A phenylalanine lay at the centre of the site examined here, projecting from a helix between a short strand and a patch of aliphatic side chains. It belonged to the target, a PqqD family protein from Sphingomonas sp., and the binder was a nanobody (VHH). Nothing was measured experimentally: all structures and effects on binding were computational predictions.

Target sequence: MPLLGRPGTTREGRNRMLALSSRVVRAHEPLSTEVHGETIMMDSQLGRYVNLDGVATAIWRELAEPIDVATLCDRLQARYAGDSETIRRDVLAFAAQLIENGLVRELD

Starting nanobody: QVQLVESGGGLVQPGGSLRLSCAASGIPIILLRMGWYRQAPGKQRELVARSIFLEEPKYADSVKGRFTISRDNDKSTVYLQMNSLKPEDTAVYYCNIKQNLYFEPPPPDSWGQGTQVTVSS

The predicted pose of the binder on its target:
């Protein structure tokens, strides 16, 4: 597992953006439990407890195995009412937040 | 820090309509759990409508069929469409948000400053 966690820097010094083709997976498997469809987990690598609501929990379940973001969005669209463009944007933003917080990693 | 700005309140006759807006700033990429509450003079604040991403909205019984909550995630804004307004709907309306992911301890809920809705002839 890379220890640096820094986003890749282009020649112009800009961070790479997560894309629909990006493949993502849980960075590790913290001890967790679900209560009323929400997740509570103890992340020993982050040294703190993390809470996910129902939507975040549904996304977290899909990240147990590697998956590209486009496929993740398709699965959410099949189960939830929502406009496709909004789901793609929101899932990309949330996955990026999970990566930023060390809960998810991008595969290369 | 999240900041919430409510707007769209005003004076309206019974049977009229208003649309309230709540714009959130400071969390443009986090999926929001949002709700509308109201407080009439001399009463406690009560839930009116709640929007949870990818779940069906919830409504107080007194407003079902008349009020509709909706959201525009591009603008980080939630709306409350209020139709068939009654004098009993007169109150200050507040929006409230909660984050989808948080570290312990939980952050306090964010509230706006409120917008007055007055329904009278």
């Amino acid at each position: 597992m890379p220890l640096l966690g820094r986003p890749g820097t282009t020649r112009e010094g800009r961070n790479r953006m997560l894309a629909l083709s990006s493949r993502v997976v849980r960075a590790h498997e913290p001890l967790s439990t679900e209560v009323h469809g929400e997740t509570i987990m103890m992340d020993s690598q982050l040294g703190r407890y993390v809470n996910l609501d129902g939507v975040a929990t549904a996304i977290w379940r899909e990240l147990a195995e590697p998956i590209d973001v486009a496929t993740l969005c398709d699965r959410l669209q099949a189960r939830y009412a929502g406009d496709s463009e909004t789901i793609r944007r929101d899932v990309l933003a949330f996955a990026a937040q999970l990566i930023e917080n060390g809960l998810v990693r991008e595969l290369d | 820090q999240v900041q919430l700005v409510e707007s769209g309140g005003g004076l309206v006759q019974p049977g009229g309509s208003l649309r309230l807006s709540c714009a959130a700033s400071g969390i443009p990429i986090i999926l929001l759990r949002m709700g509308w509450y109201r407080q009439a003079p001399g009463k406690q604040r009560e839930l009116v409508a709640r929007s949870i991403f990818l779940e069906e909205p919830k409504y107080a019984d007194s407003v079902k069929g008349r009020f509709t909550i909706s959201r525009d995630n591009d603008k980080s804004t939630v709306y409350l469409q209020m139709n068939s307004l009654k004098p009993e709907d007169t109150a200050v309306y507040y929006c409230n948000i909660k984050q989808n992911l948080y570290f312990e301890p939980p952050p306090p809920d964010s509230w706006g400053q409120g917008t007055q809705v007055t329904v009278s002839s």

Residues were numbered sequentially along each chain, without an antibody numbering scheme. In the starting model, the binder's CDR3 ran alongside the target strand, hydrogen-bonding backbone to backbone with target Y49, N51 and D53, while binder L101 rested on the central phenylalanine, F94. In CDR2, F53 and L54 both met target V55, and I30 of CDR1 lay against target Q97. Each candidate was made by editing the incumbent, the best design up to that point, and was compared with it.

## Candidate 1: P108R

The P108R variant was predicted to associate with the target more readily than the starting design, and became the incumbent. Neither proline nor arginine held a steady contact from this CDR3 position. Elsewhere, binder L54 reached target I87 and binder L101 reached target L103, while binder E104 lost its hydrogen bond to target N51. Any benefit was probably indirect, perhaps through loop shape.

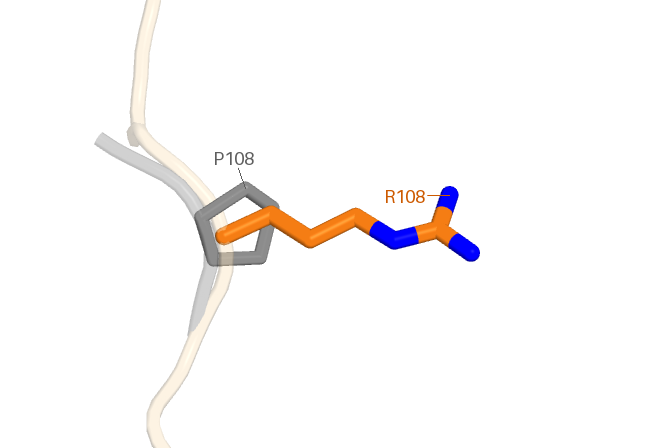
P108R, with no target residue near enough to draw; close-ups show the old side chain in gray, the new in orange and target residues in blue. Dashes in these pictures mark polar contacts in a single prediction; the text follows the consensus of the predictions, so the two can differ.

## Candidate 2: L54H+L101I

The binder bearing L54H+L101I was predicted to engage the target far less tightly, and was discarded. Binder L54 had occupied a largely hydrophobic pocket formed by target V55, L76, Y80 and I87, with its backbone hydrogen-bonded to target G82 and D90. Binder L101 had touched target L52 and L103. The variant could not be placed reliably, so the cost of a polar ring in the pocket could not be separated from that of altered branching in CDR3.

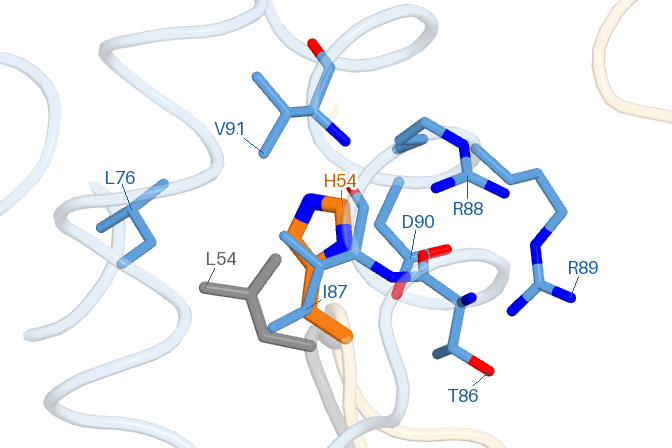
L54H, laid onto the earlier pose, near target L76, I87 and D90.

## Candidate 3: L54Y+N100Y

With L54Y+N100Y, the modelled complex seemed much more loosely bound, and the incumbent stood. Binder N100 in CDR3 had hydrogen-bonded to target D53 through both backbone and side chain. No trustworthy binding mode emerged for the variant. Tyrosine may have been too bulky for the leucine's pocket, for position 100, or for both.

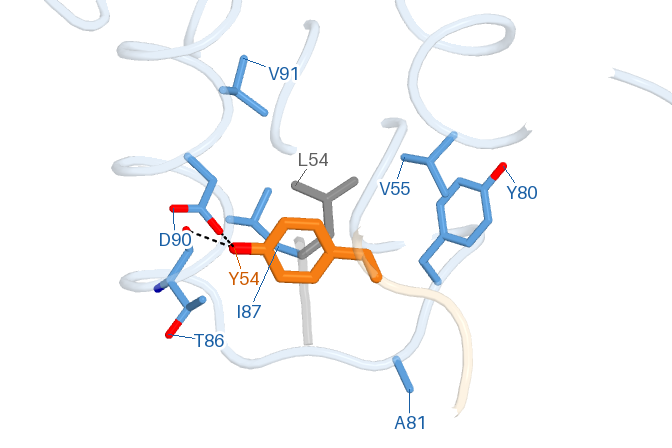
L54Y near target V55, Y80, I87 and D90.

## Candidate 4: L54N+F103L

The L54N+F103L variant was expected to associate far less readily, and was set aside. Binder F103 in CDR3 had lain against target R48, V50 and N101. The pair removed this ring and offered the hydrophobic pocket a polar amide of roughly leucine's size. Either could have mattered, but the pose was too uncertain to say.

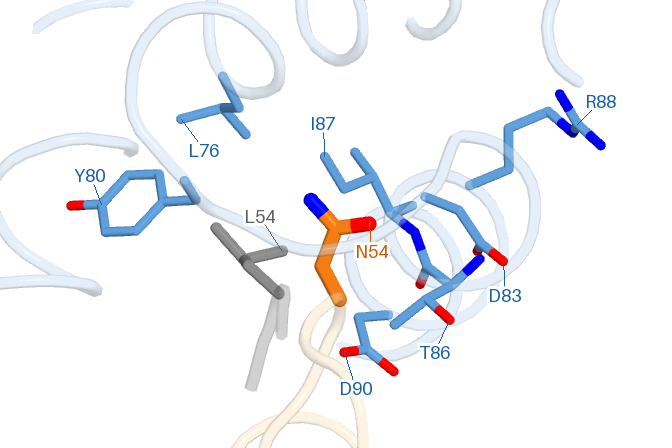
L54N, superposed on the earlier pose, near target L76, Y80 and I87.

## Candidate 5: L31V

The binder bearing L31V was computed to engage the target more tightly, and replaced the incumbent. This CDR1 position had no lasting contact with the target before or after, so the contacts did not explain the gain.

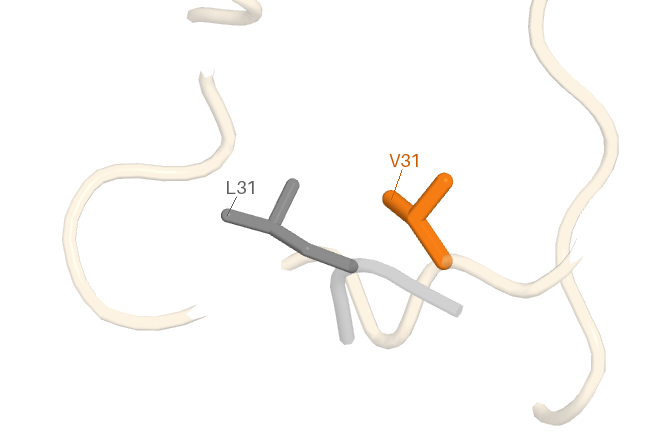
L31V, with no target residue close enough to appear.

## Candidate 6: P28G+N100R

With P28G+N100R, the predicted complex seemed more loosely bound, and neither edit was kept. Arginine still touched target D53 but formed no salt bridge, and the backbone hydrogen bond made by asparagine disappeared. In CDR1, G28 and I29 gained contact with target N101, while I30 left target F94. The lost backbone pairing and the flexibility of glycine were both plausible costs.

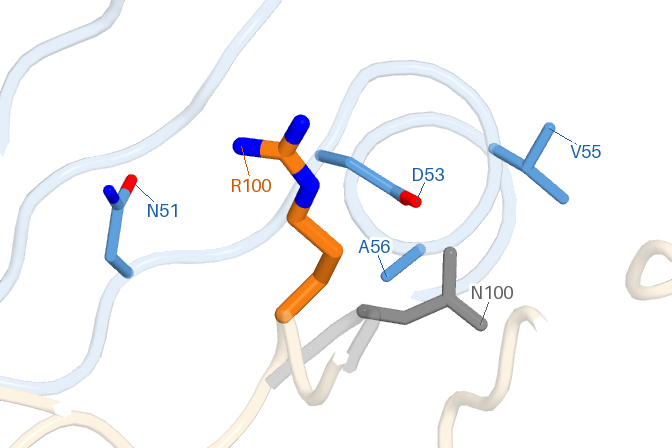
N100R beside target N51, D53, V55 and A56.

## Candidate 7: E56Q+Y102F

The E56Q+Y102F variant was predicted to associate about as readily as the incumbent, which was retained. In CDR2, glutamine removed a negative charge from beside target D83 and hydrogen-bonded to target T86, but gave up contact with G82. In CDR3, phenylalanine preserved tyrosine's packing and backbone bond with target N51, suggesting that the hydroxyl contributed little.

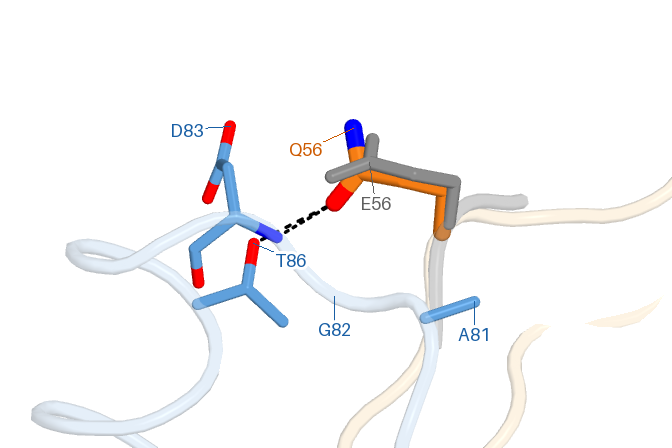
E56Q near target G82, D83 and T86.

## Candidate 8: F53V

The binder bearing F53V was expected to engage the target less tightly, and was rejected. The CDR2 phenylalanine had spanned target V55, I59, D90 and F94, whereas valine reached only D90. As this was a lone edit, it indicated that the position needed a side chain large enough to cover the hydrophobic surface between the helices.

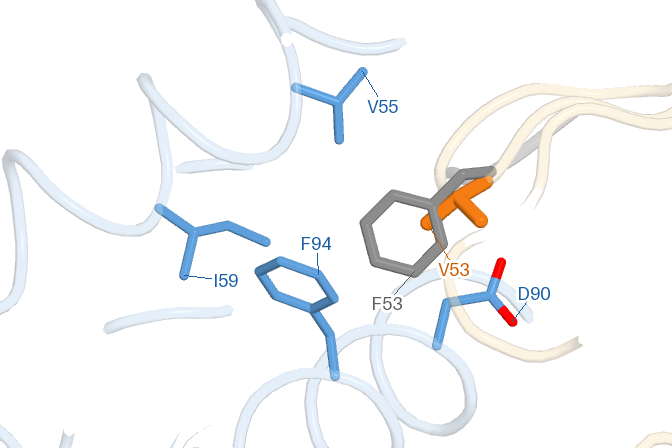
F53V facing target V55, I59, D90 and F94.

## Candidate 9: E56G+N100L

With E56G+N100L, the modelled complex seemed more tightly bound, and both edits were carried forward. Leucine kept the backbone hydrogen bond to target D53, while its packing shifted from D53 to target F94, a natural partner for a nonpolar side chain. Glycine withdrew from target G82 and removed the like charge near D83. Since charge removal had brought no net gain with E56Q+Y102F, leucine was the likelier contributor, although it was not tested alone.

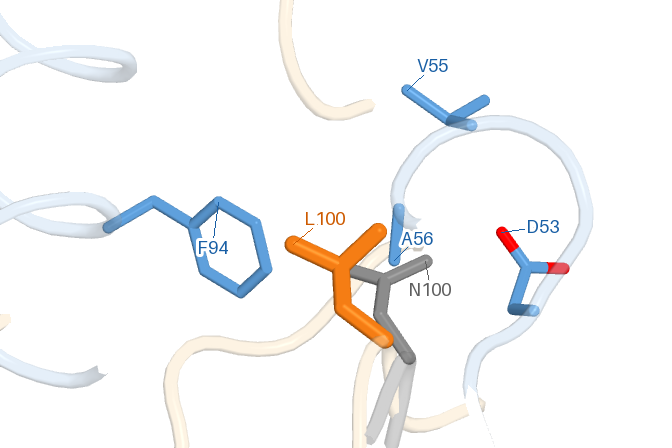
N100L among target D53, V55, A56 and F94.

## Candidate 10: I30V+L101M

The I30V+L101M variant was computed to associate more readily, and became the incumbent. Binder I30 had touched only target A93; the smaller valine also met F94 and Q97, with a backbone hydrogen bond to the latter. Methionine extended position 101 from target L52 to V50 and Q97, and binder L32 came against target D53. A closer approach by CDR1 and the reach of a flexible side chain may both have helped.

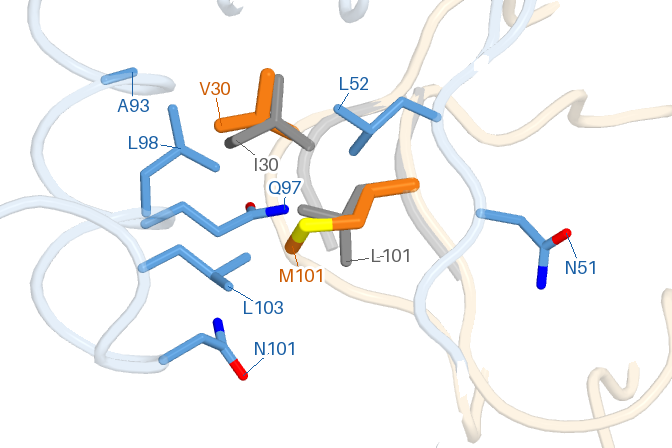
L101M and I30V near target L52, A93, Q97 and L98.

## Candidate 11: P28R+L100F

The binder bearing P28R+L100F was predicted to engage the target less tightly, and was dropped. Arginine lost the contact that proline had by then made with target Q97. Phenylalanine kept the backbone bond to target D53 and contact with A56 and F94, but packed against D53 in place of V55. Binder V30 lost its hold on target F94 and its bond to Q97, so either edit may have displaced CDR1.

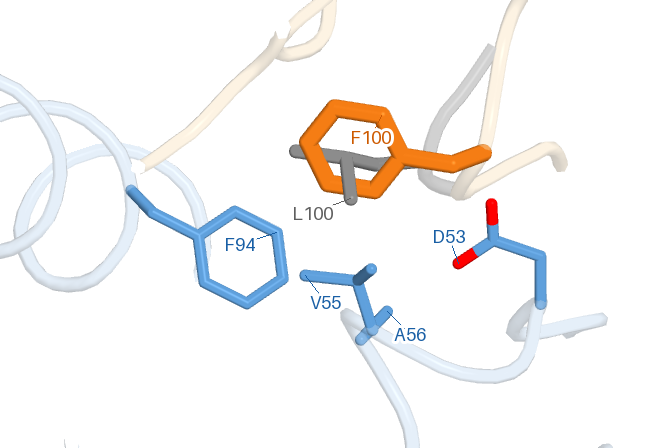
L100F beside target D53, V55, A56 and F94.

## Candidate 12: L54S

With L54S, the predicted complex seemed far more loosely bound, and leucine stayed. Serine retained contact with target Y80 and the backbone bond to G82, but lost V55, L76, I87 and the bond to D90. Neighbouring binder F53 also parted from target F94. This single edit tied a large loss to position 54, most plausibly because a small polar side chain left the pocket unfilled.

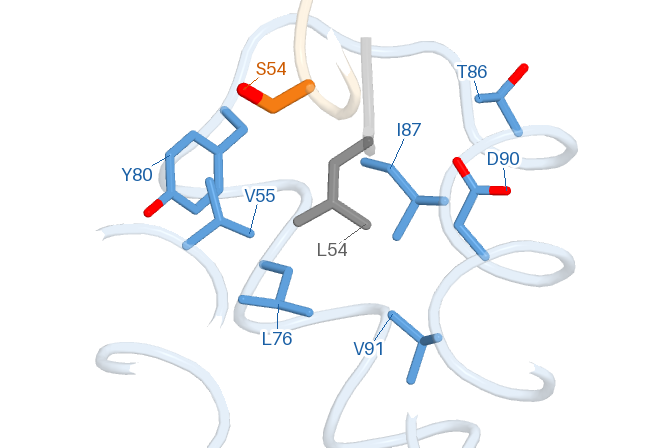
L54S amid target V55, L76, Y80 and I87.

## Candidate 13: I52L+F53Y

The I52L+F53Y variant was expected to associate less readily, and was not adopted. Binder I52 had only grazed target D90, and leucine made no steady contact. Tyrosine kept all of phenylalanine's partners and added a hydrogen bond to the backbone of target D90, while binder L32 and L100 lost contact with target D53 and A56, respectively. Burying a hydroxyl may have cost more than the bond repaid, or I52L may have disturbed the loop.

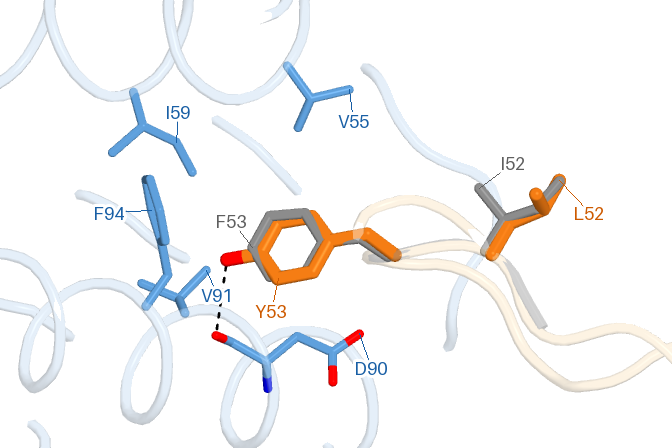
F53Y and I52L near target V55, I59, D90 and F94.

## Candidate 14: I29F+P57T

The binder bearing I29F+P57T was computed to engage the target more tightly, and took over as incumbent. Where I29 of CDR1 had merely brushed target Q97, F29 made a backbone hydrogen bond to it. Position 57 in CDR2 remained off the interface. Binder M101 reached target N101 and binder Y102 added a bond to target N51, although binder L32 and E55 lost contacts. The pattern suggested a repositioning of the loops, attributable to neither edit alone.

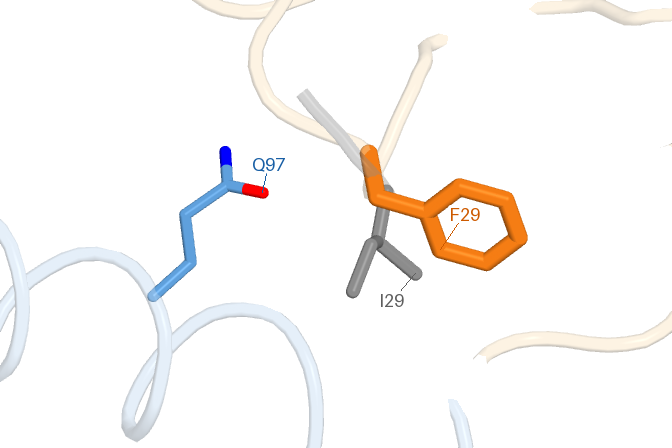
I29F next to target Q97.

## Candidate 15: P106E

With P106E, the modelled complex seemed about as tightly bound, so the incumbent remained. Proline had made no steady contact from this part of CDR3, and glutamate only skimmed target R48, without a salt bridge. Binder E104 paired with target Y49, while the newly acquired bonds from binder F29 and Y102 lapsed. An opposite charge nearby was apparently not enough to help.

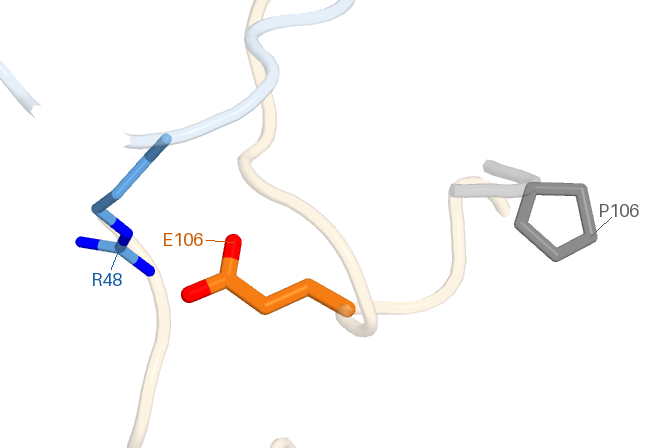
P106E near target R48, with the old binder laid onto the new pose.

## Candidate 16: Y102T

The Y102T variant was predicted to associate about as readily as the incumbent, and was not carried forward. Threonine kept the backbone-to-backbone bond with target N51 but lost the packing and the additional hydrogen bond there; binder P106 came against N51 instead. Together with the earlier phenylalanine variant, this implied that position 102 served chiefly through its backbone.

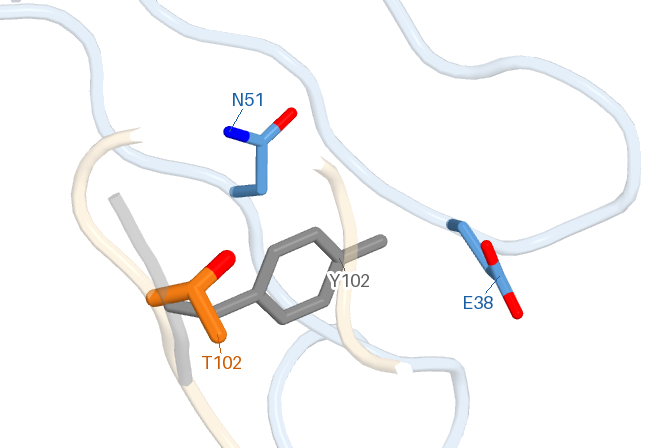
Y102T near target E38 and N51.

## Candidate 17: V30T+Y102T

The binder bearing V30T+Y102T was expected to engage the target about as tightly, leaving the incumbent in place. T102 behaved as before. T30 still met target F94 and Q97, but lost A93 and the bond to Q97, which also lost its contacts with binder P28, F29 and M101. New CDR3 contacts at target N51 may have compensated. Because Y102T alone had been neutral, position 30 appeared to tolerate a polar residue shaped like valine.

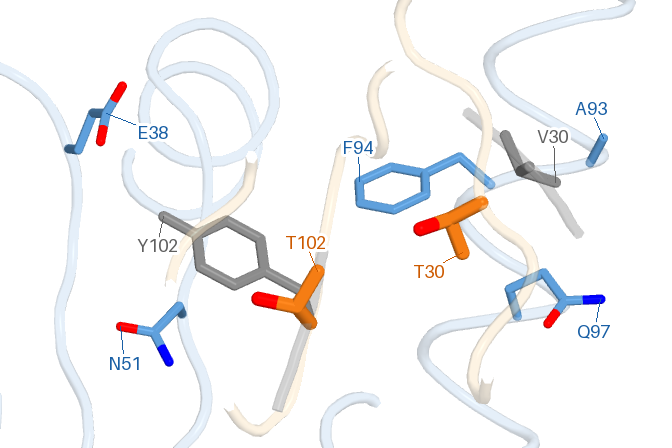
V30T and Y102T with target N51, A93, F94 and Q97.

## Candidate 18: L54F+Y102H

With L54F+Y102H, the predicted complex seemed much more loosely bound, and the pair was rejected. Phenylalanine kept leucine's pocket partners and also touched target I59, D90 and V91, but lost the backbone bond to D90. Histidine retained packing and backbone pairing with target N51. Given the tolerance seen at position 102, L54F was the likelier cause, and its wider contacts may have reflected crowding of the pocket.

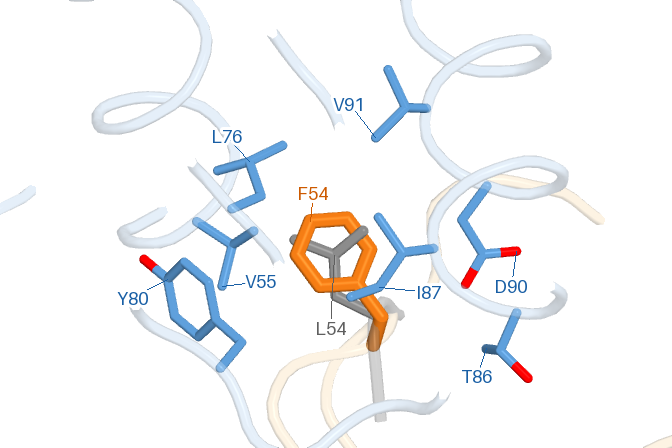
L54F among target V55, L76, Y80, I87, D90 and V91.

## Candidate 19: V30M+F103E

The V30M+F103E variant was computed to associate less readily, and the incumbent was kept. Glutamate formed a salt bridge with target R48 and a backbone bond to N51, but gave up the ring's packing on R48 and V50. Methionine lost target A93 and the bond to Q97, much as threonine had without net penalty. This hinted that the salt bridge did not repay the lost nonpolar contact, although methionine's greater length could also have been responsible.

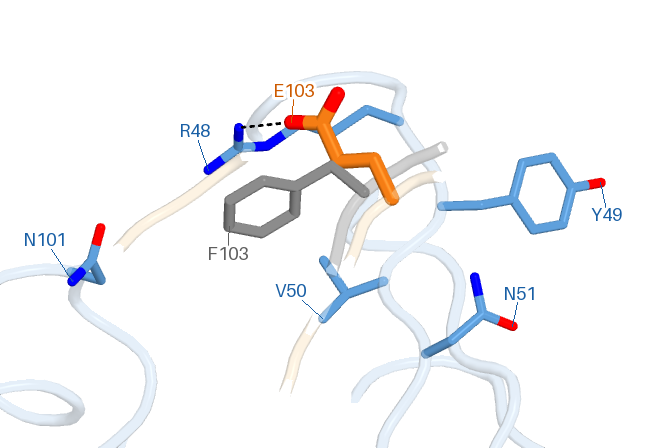
F103E near target R48, V50 and N51.

## The resulting design

The best design overall was candidate 14, carrying I29F+I30V+L31V+E56G+P57T+N100L+L101M+P108R. It was predicted to bind far more strongly than the starting nanobody, with a confidently modelled interface.

Final sequence: QVQLVESGGGLVQPGGSLRLSCAASGIPFVVLRMGWYRQAPGKQRELVARSIFLEGTKYADSVKGRFTISRDNDKSTVYLQMNSLKPEDTAVYYCNIKQLMYFEPPPRDSWGQGTQVTVSS

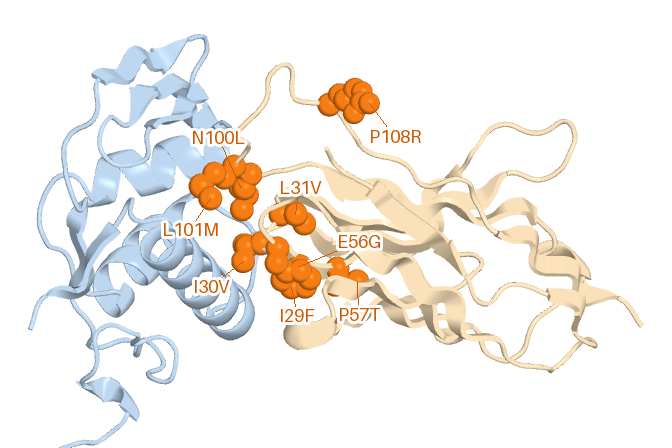
The final complex, with the target in pale blue, the binder in pale orange and side chains differing from the start as orange spheres.

## What the target asked of a binder

The predictions favoured hydrophobic side chains of well-matched size, above all in CDR2. Leucine at binder position 54 filled the pocket of target V55, L76, Y80 and I87; every variant replacing it, whether with a small, polar or aromatic residue, fared far worse, although only serine was tested alone. At binder position 53, phenylalanine was favoured for covering target V55, I59 and F94.

In CDR3, the predictions favoured keeping binder positions 100 and 102 paired by their backbones with target D53 and N51, with latitude in the side chain at 102. On the evidence of paired edits, the preferred side chains were leucine at 100 against target V55, A56 and F94, methionine at 101 across target V50, L52 and Q97, and phenylalanine at 103 on target R48 and V50. In CDR1, a compact residue at 30 suited target F94 and Q97. Edits away from the interface, at binder positions 31 and 108, also improved predicted binding, for reasons that remained unclear.

The changes to avoid, by these predictions, were shrinking binder residues 53 or 54 and, less certainly, placing an aromatic ring at 54 or 100, or trading nonpolar packing for a salt bridge. An added hydrogen bond or a broader set of contacts did not in itself bring tighter predicted binding.